# Reading a minibinder's interface with UbiX

The target is the flavin prenyltransferase UbiX. Its site combines a leucine-rich helix, a largely nonpolar helical patch, and neighbouring loops and a short strand.

Target sequence: MTSELSYTGKPVVVGITGASGSVLGFRLIKELLRISQPVELVMTEKSLQVILEETGLKIGGGSGEDKIDKVIQYLQAPSESRHLLKVYGNHRLDAPPSSGTHLTRGMAIIPCSMGTLGRVATGITDNLVARAADVTMKEHRKLIIVPRESPLNQIHLKNLLTLSQCGVCVIPPVLSFYLMDFNSLEGQINYTVGKVLDQLGFEHDLYTRWGAQNDSAAAHKRPADAGPVISHTY

The binder is a helical protein of 73 residues.

Starting sequence: SNDEAIELLKAIKDTYHQDEEQIDQILEILEQENVSDEEKQQAIEMLEQIVLESDDHQQALLLIVVINMLRQS

The two are predicted to dock like this:
């Protein structure tokens, strides 16, 4: 049960797939690097076009080192954090995230396409994102999936339920509409990334936690509001 | 705690107006002062059945989130 824990040694695996919302994946990586957390990034081939369209970042081609440089520059991450980031192509079934003996903190697939969902839910491990997710599950490590698809079909729902029953955490970005008083695009990003960080066991202040404002802080906090409230403008 | 799951489930009920009788039964279980592990598992199984039979896929997605919250609390 007790892992050979080193907060400086065990990477988080991040899968960015061909669903819309690439900013969610990059924002998670930025937050992880800010806390000196190693990250192993896998981007699917389909994600590269979506990333280009959504962010202007052109990653395709070049060496693994070139890809690291491009991501670090895009994130405006400090140069001292560069050594924390590894980038692997989705074809690299020989890469460390494919092996159960390679210790990790857990994995997030953010955003998760329905094709990647289907592979993971059925145990097809023919690419690195799917293999790493499979390894994460079999080693009893935290796996988080951030699904992005509209509309959904019954196959997508069955696959999501299957993974939920295996203990996989499903965090759809629209969840913020139901649990926050104030919504904006930045708010949805903060809420979604914050929930992923919660599941991975990291502290953050991206949103106001449920219950924290209602507990023992009435003397110094705003009057009672039973729901979570996030404000990054204050 | 189950409070976040309960809040979301109520929001789902008020938004979609489907399966309200089943959702009310689930809420009745979850809103007890001391919910046993067996009762929580019963609520989860009832939610899973709604998901499997649902014609409203957005409601079903959010019910999966409720299930995830309950498993963690």
């Amino acid at each position: 049960m007790t892992s050979e824990l080193s907060y400086t040694g065990k990477p988080v695996v991040v899968g960015i797939t061909g669903a819309s919302g690439s900013v969610l994946g990059f924002r998670l990586i930025k937050e992880l690097l800010r806390i000196s957390q190693p990250v192993e990034l896998v981007m699917t081939e389909k994600s590269l076009q979506v990333i280009l369209e959504e962010t202007g970042l052109k990653i395709g081609g070049g060496s693994g080192e070139d890809k690291i440089d491009k991501v670090i520059q895009y994130l405006q991450a400090p140069s001292e954090s560069r050594h924390l980031l590894k980038v692997y192509g989705n074809h690299r079934l020989d890469a460390p995230p494919s092996s159960g003996t390679h210790l990790t903190r857990g994995m997030a697939i953010i955003p998760c396409s329905m094709g990647t969902l289907g592979r993971v839910a059925t145990g097809i491990t023919d690419n690195l994102v799917a293999r790493a997710a499979d390894v994460t599950m079999k080693e009893h490590r935290k796996l988080i999936i951030v699904p992005r698809e509209s509309p959904l079909n019954q196959i997508h729902l069955k696959n999501l339920l299957t993974l939920s029953q295996c203990g996989v955490c499903v965090i759809p970005p629209v969840l913020s509409f139901y649990l926050m008083d104030f919504n904006s695009l930045e708010g949805q990003i903060n809420y979604t990334v914050g929930k992923v960080l919660d599941q991975l066991g990291f502290e953050h202040d991206l949103y106001t936690r449920w219950g924290a404002q209602n507990d023992s802080a009435a003397a110094h906090k705003r009057p009672a509001d039973a729901g979570p409230v996030i404000s990054h403008t204050y | 705690s189950n409070d976040e799951a309960i809040e979301l489930l109520k929001a789902i009920k008020d938004t979609y107006h489907q399966d309200e009788e089943q959702i009310d039964q689930i809420l009745e279980i979850l809103e007890q002062e001391n919910v046993s592990d067996e009762e929580k598992q019963q609520a989860i199984e009832m939610l899973e059945q709604i998901v499997l039979e649902s014609d409203d896929h957005q409601q079903a997605l959010l019910l999966i989130v409720v299930i995830n919250m309950l498993r963690q609390s």

Binder helices 3 and 4 lie against the target's Leu152–Pro172 stretch, while helices 1 and 4 meet target Leu175 and Tyr178. Each variant mutates the parent sequence, the best binder so far. All structures and effects here come from computer models, with no experimental testing.

## 1. Glu4→Lys

What does reversing this charge in helix 1 do?

Result: The mutation is predicted to diminish binding. Glu4 forms a salt bridge with target Lys195 and rests against Leu179, whereas lysine makes no lasting contact. Placing like charges near each other probably contributes. The parent sequence stays.

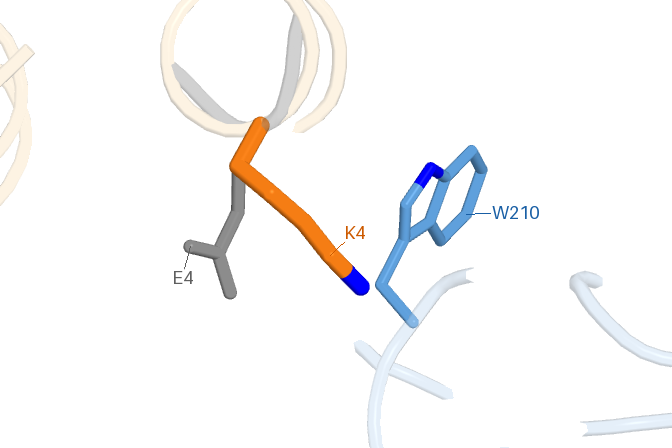
Glu4→Lys near target Trp210, with the old side chain gray, the new one orange and the target blue. Each close-up shows one of several predicted models, with close polar atoms joined by dashes; a bond that most other predictions lack is treated as absent in the text.

## 2. Leu61→Gln

How does an amide fare at this position in helix 4?

Result: Predicted binding is diminished, and the mutation is dropped. Glutamine reaches the same target residues as leucine, Leu152 and Pro172. The likely cost is burying a polar group against nonpolar side chains without a hydrogen-bond partner.

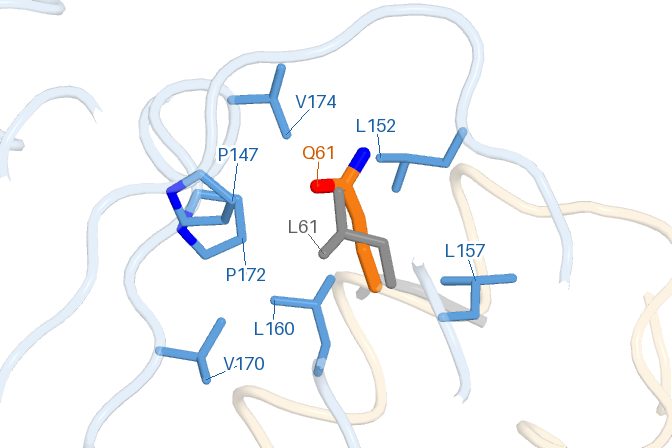
Leu61→Gln among target Leu152, Leu157, Leu160 and Pro172.

## 3. Glu4→Asn and Leu61→Phe

What happens with a neutral residue at 4 and a ring at 61?

Result: The pair is predicted to diminish binding sharply and is discarded. Phe61 adds target Pro147 and Leu160 to leucine's contacts, but Asn4 loses the salt bridge, and binder Tyr16 loses its hydrogen bond to target Tyr178. The two mutations' effects cannot be separated.

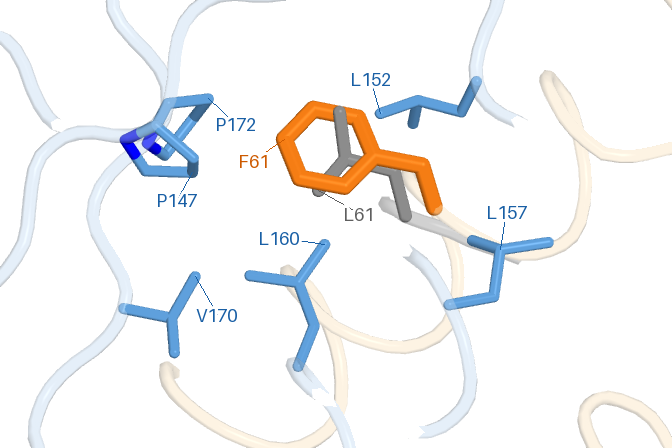
Leu61→Phe beside target Pro147, Leu152, Leu160 and Pro172.

## 4. Glu7→Arg and Thr15→His

How does helix 1 respond to these larger side chains?

Result: Together they are predicted to boost binding. Arg7 keeps glutamate's contacts with target Leu179 and Trp210 and adds a hydrogen bond to the Leu179 backbone. His15 lies against target Tyr178, which threonine only grazed, and binder Tyr16 now packs there too. Either mutation could be responsible, and both enter the parent sequence.

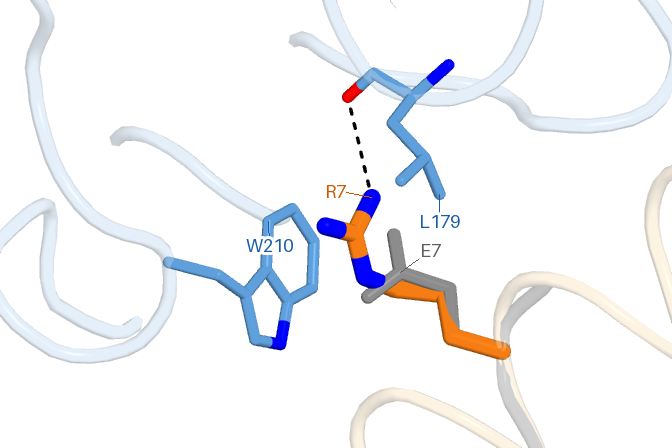
Glu7→Arg beside target Leu179 and Trp210.

## 5. Tyr16→Ala and Leu52→Met

What follows from removing a ring in helix 1 and adding flexibility in helix 3?

Result: Predicted binding is essentially unchanged, so the parent sequence stands. Ala16 gives up tyrosine's packing and hydrogen bond with target Tyr178. Met52 still meets target Leu161 but lacks the backbone hydrogen bond to Gln154. The lost contacts seem dispensable here, unless the mutations offset each other.

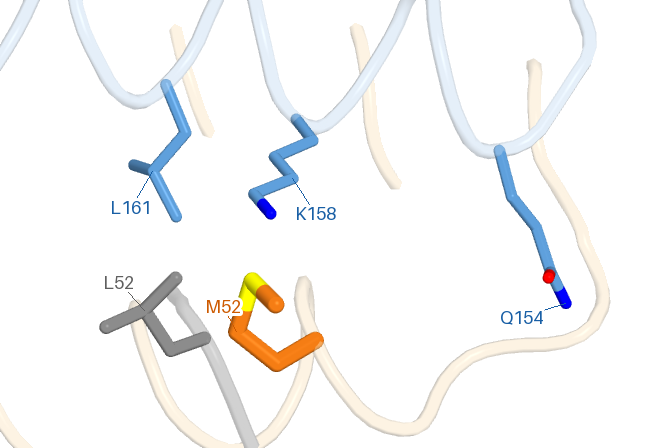
Leu52→Met near target Gln154, Lys158 and Leu161.

## 6. Val65→Pro

What does a proline do within helix 4?

Result: It is predicted to boost binding and is carried forward. Like valine, it sits against target Pro172 and Leu175, so its own contacts do not explain the gain. Proline often bends a helix and may adjust the fit: binder Glu48 now reaches target Leu161, and the backbone of binder Val51 bonds to target Gln154.

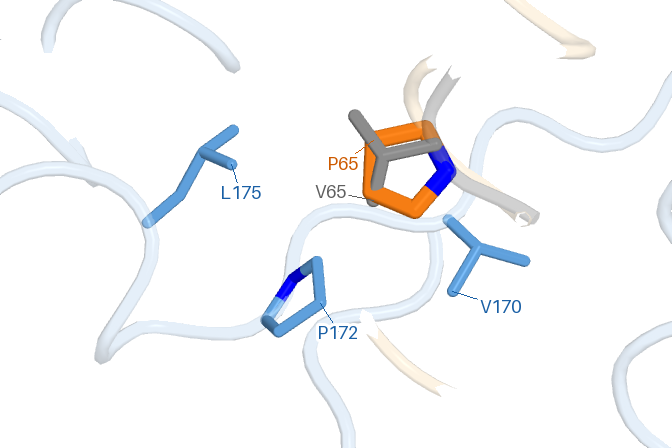
Val65→Pro beside target Val170, Pro172 and Leu175.

## 7. Ala60→Gly and Pro65→Val

What if valine returns while position 60 loses its methyl group?

Result: This combination is predicted to diminish binding and is not kept. Gly60 only brushes target Leu157, where alanine packed, and Val65 retains target Pro172 but loses Leu175. Undoing the proline could be enough to explain the decline, given variant 6.

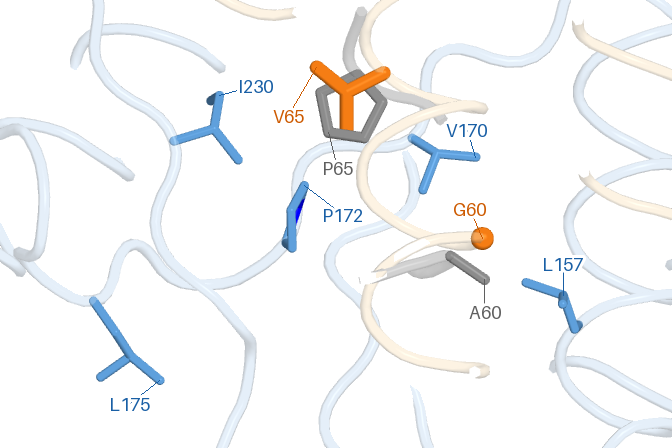
Pro65→Val and Ala60→Gly with target Leu157, Pro172 and Leu175.

## 8. His15→Glu, Val51→Ile, Leu61→Ala and Leu62→Val

How do mutations across three helices combine?

Result: Predicted binding is greatly diminished, and the parent sequence remains. Ala61 and Val62 hardly reach the target, whereas the leucines covered its Leu152, Pro172 and Tyr178. Glu15 shifts from target Tyr178 to Phe177, and Ile51 keeps target Leu161 but loses the backbone bond to Gln154. Poorer nonpolar packing is a plausible cause, though no mutation is isolated.

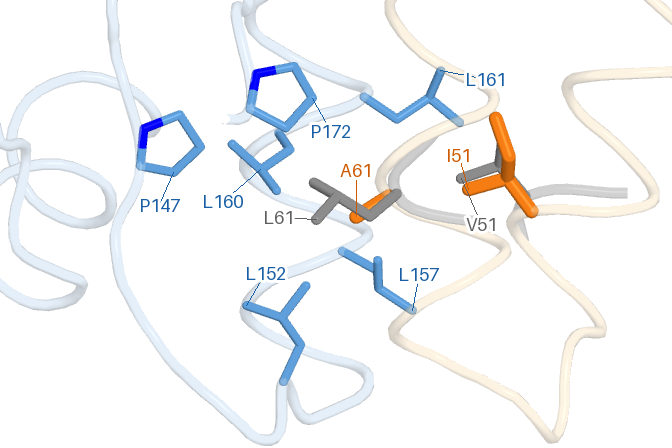
Leu61→Ala and Val51→Ile near target Leu152, Leu161 and Pro172.

## 9. Arg7→Ile, Val51→Lys, Pro65→Tyr and Arg71→Tyr

What happens when these four interface residues change character?

Result: The set is predicted to diminish binding severely and is dropped. No reliable bound structure emerges, so the new contacts are unknown. Tyrosine may crowd proline's place against target Pro172 and Leu175, and lysine brings charge toward target Leu161. Both arginines, which hydrogen-bonded to target Leu179 and Ser164, are also gone.

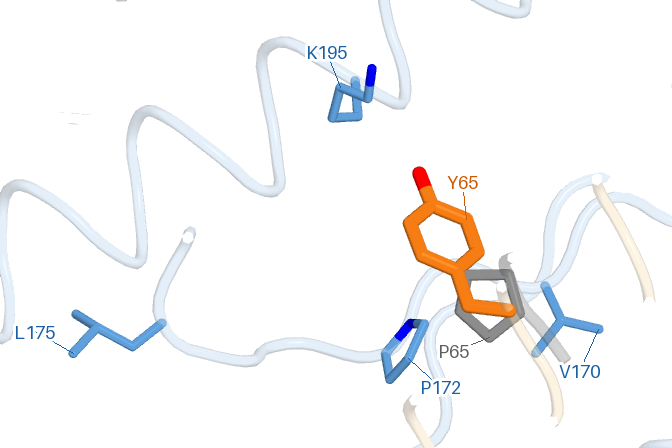
Pro65→Tyr with target Val170, Pro172, Leu175 and Lys195.

## 10. Glu48→Leu

How does a nonpolar side chain compare with this acid in helix 3?

Result: This single mutation is predicted to diminish binding sharply, so glutamate stays. Leucine still touches target Leu161 and Gln165 but cannot hydrogen-bond to Gln165. The backbone bonds from binder Val51 and Leu52 to target Gln154 vanish too, suggesting that Glu48 helps position the helix.

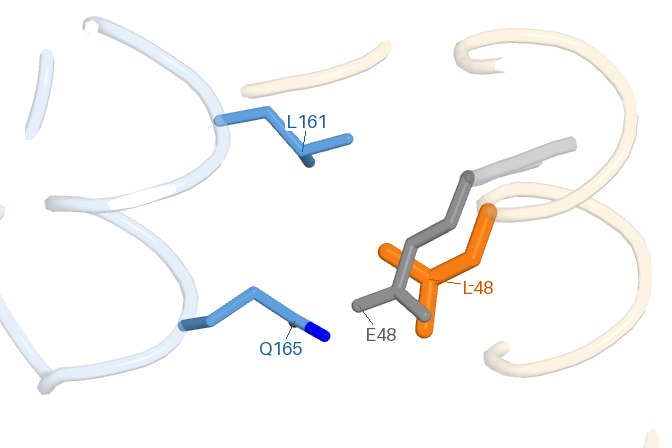
Glu48→Leu beside target Leu161 and Gln165.

## 11. Leu8→Glu and Leu61→Phe

What does an acid in helix 1 do alongside the ring at 61?

Result: The modelled effect is diminished binding, and neither is kept. Phe61 extends its reach to target Pro147, Leu160 and Pro173. Glu8, however, abandons leucine's contacts with target Leu175, Tyr178 and Leu179, and binder Ala11 and His15 slip off Tyr178. Charge probably suits this greasy patch poorly, but phenylalanine may share the blame.

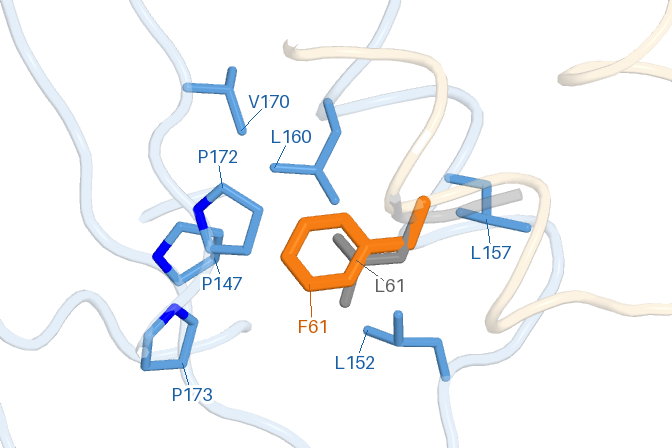
Leu61→Phe among target Pro147, Leu152, Leu160, Pro172 and Pro173.

## 12. Tyr16→Lys, Leu52→Tyr, Ser54→Val and Ile67→Arg

What comes of two new charges and two bulkier neutral residues?

Result: They are predicted to diminish binding greatly and are discarded. The complex cannot be modelled with confidence, leaving the cause unclear. In the parent sequence, Tyr16 meets target Tyr178 and Leu52 meets target Leu161, while loop residue Ser54 and helix 4's Ile67 only skim the target.

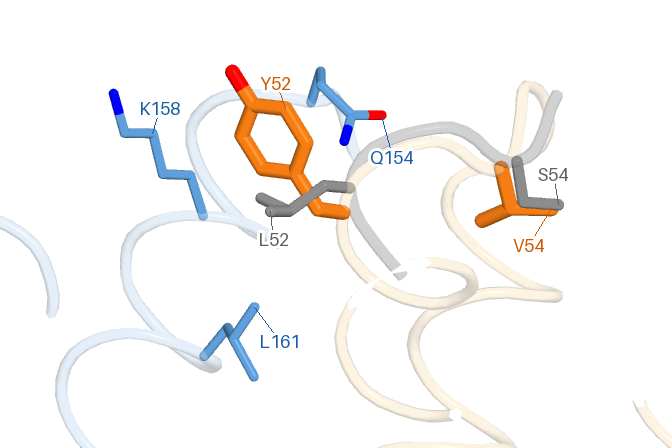
Leu52→Tyr and Ser54→Val overlaid on the parent's pose, near target Gln154, Lys158 and Leu161.

## 13. Gln49→Lys, Gln58→Glu, Ala60→Gly and Asn68→Gln

How do three polar substitutions and a glycine perform?

Result: The four are predicted to boost binding, and all join the parent sequence. Gln68 keeps asparagine's hydrogen bond to target Ser164, packs against Cys169 and Val170, and bonds to the Val170 backbone. Glu58, replacing a glutamine with little contact, bonds to the backbone of target Leu152. Position 49 stays clear of the target, and Gly60 loosens contact with its Leu157. The new backbone bonds may outweigh losses that include binder Glu4's salt bridge, but no mutation can be credited alone.

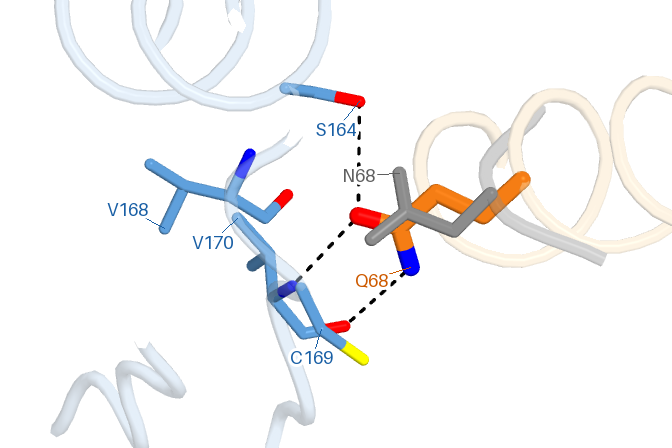
Asn68→Gln beside target Ser164, Val168, Cys169 and Val170.

## 14. Arg7→Met

What does removing the charge at position 7 do?

Result: Predicted binding holds about level, and arginine is retained. In the current parent sequence, Arg7 no longer bonds to target Leu179 and simply lies against Trp210. Methionine does likewise, suggesting that charge matters little for this contact.

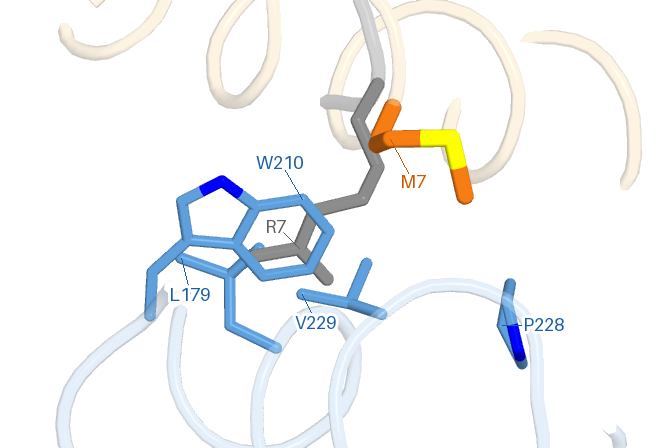
Arg7→Met near target Leu179 and Trp210.

## 15. Arg7→Gln, Val51→Leu, Ile64→Phe and Gln68→Met

What if three larger or less polar residues accompany an amide at 7?

Result: The variant is predicted to diminish binding and is set aside. Gln7 keeps target Trp210, and Phe64 adds target Ser164 to isoleucine's contacts, but Leu51 eases away from target Leu161. Met68 touches target Cys169 and Gln199 yet forfeits the hydrogen bonds to Ser164 and Val170, a plausible part of the loss.

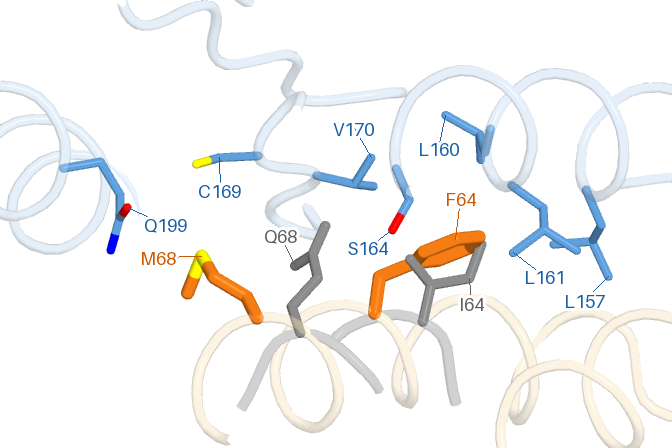
Ile64→Phe and Gln68→Met near target Leu160, Ser164, Cys169 and Val170.

## 16. Glu4→Phe, Ile64→Val, Gln68→His and Gln72→Val

How do two rings and two valines affect the interface?

Result: Predicted binding is markedly diminished, so the parent sequence stays. Phe4 gains packing on target Leu179, but Val64 keeps only target Val170, losing Leu160 and Leu161. His68 touches target Cys169 without either of glutamine's hydrogen bonds, and Val72 loses a faint contact with target Gln199. The losses at 64 and 68 are the likeliest contributors.

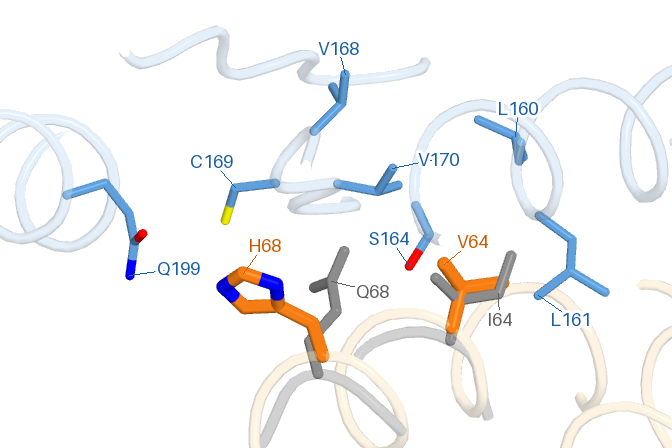
Ile64→Val and Gln68→His near target Leu160, Leu161, Cys169 and Val170.

## 17. Ala11→Gly, Glu58→His, Ile64→Val and Arg71→Lys

What is the effect of three smaller side chains and a histidine?

Result: These mutations are predicted to diminish binding steeply and are dropped. No dependable binding arrangement is found. They put at risk Glu58's hydrogen bond to target Leu152, Arg71's bonds to target Ser164 and Ile64's packing, while glycine may loosen helix 1. Their individual roles are unresolved.

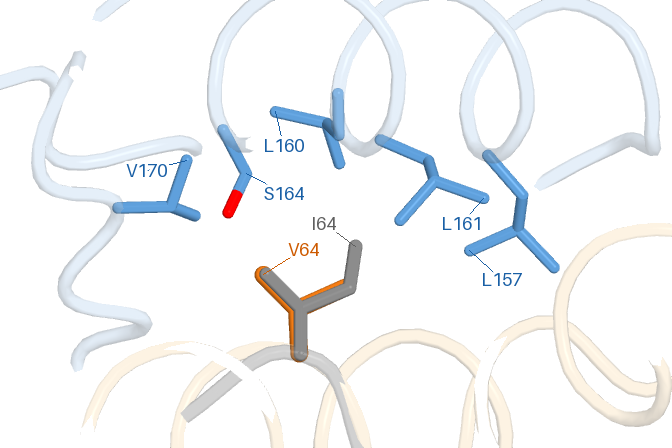
Ile64→Val overlaid on the parent's pose, near target Leu160, Leu161 and Val170.

## What UbiX wants from a binder

The best design is variant 13, which also carries the mutations from variants 4 and 6. It has a confidently modelled interface and is predicted to bind far better than the starting design.

Final sequence: SNDEAIRLLKAIKDHYHQDEEQIDQILEILEQENVSDEEKQQAIEMLEKIVLESDDHEQGLLLIPVIQMLRQS

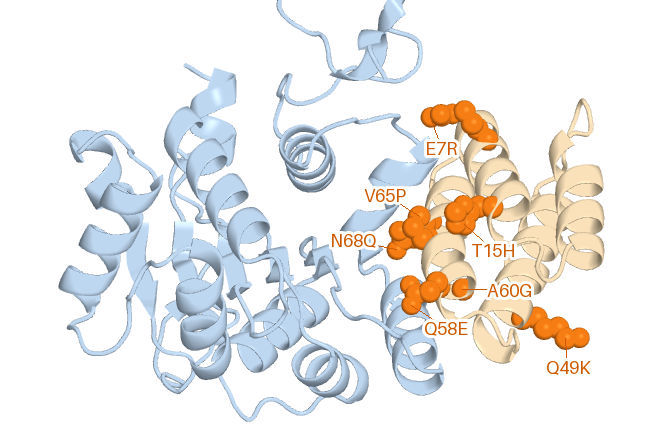
The final complex, with the target pale blue, the binder pale orange and side chains changed from the start as orange spheres.

The predictions favor a nonpolar centre: binder Leu61 against target Leu152 and Pro172, Ile64 against target Leu160, Leu161 and Val170, and Pro65 against target Pro172 and Leu175. Binder Leu8, His15 and Leu62 cover the target's Leu175–Leu179 patch, and position 7 accepts arginine or methionine against target Trp210.

Around that centre, they favor polar side chains with specific partners: binder Glu48 with target Gln165, Glu58 with the target's Leu152 backbone, and Gln68 and Arg71 with target Ser164, with Gln68 also reaching the Val170 backbone. Binder His57 bonds to target Leu152 and Gln154 but is never varied.

Single mutations support Glu48, Leu61 and Pro65 most directly, and argue against lysine at 4, a nonpolar residue at 48 or an amide at 61. Combined mutations suggest avoiding charge at 8, smaller side chains at 61, 62 and 64, and the loss of hydrogen bonds at 68.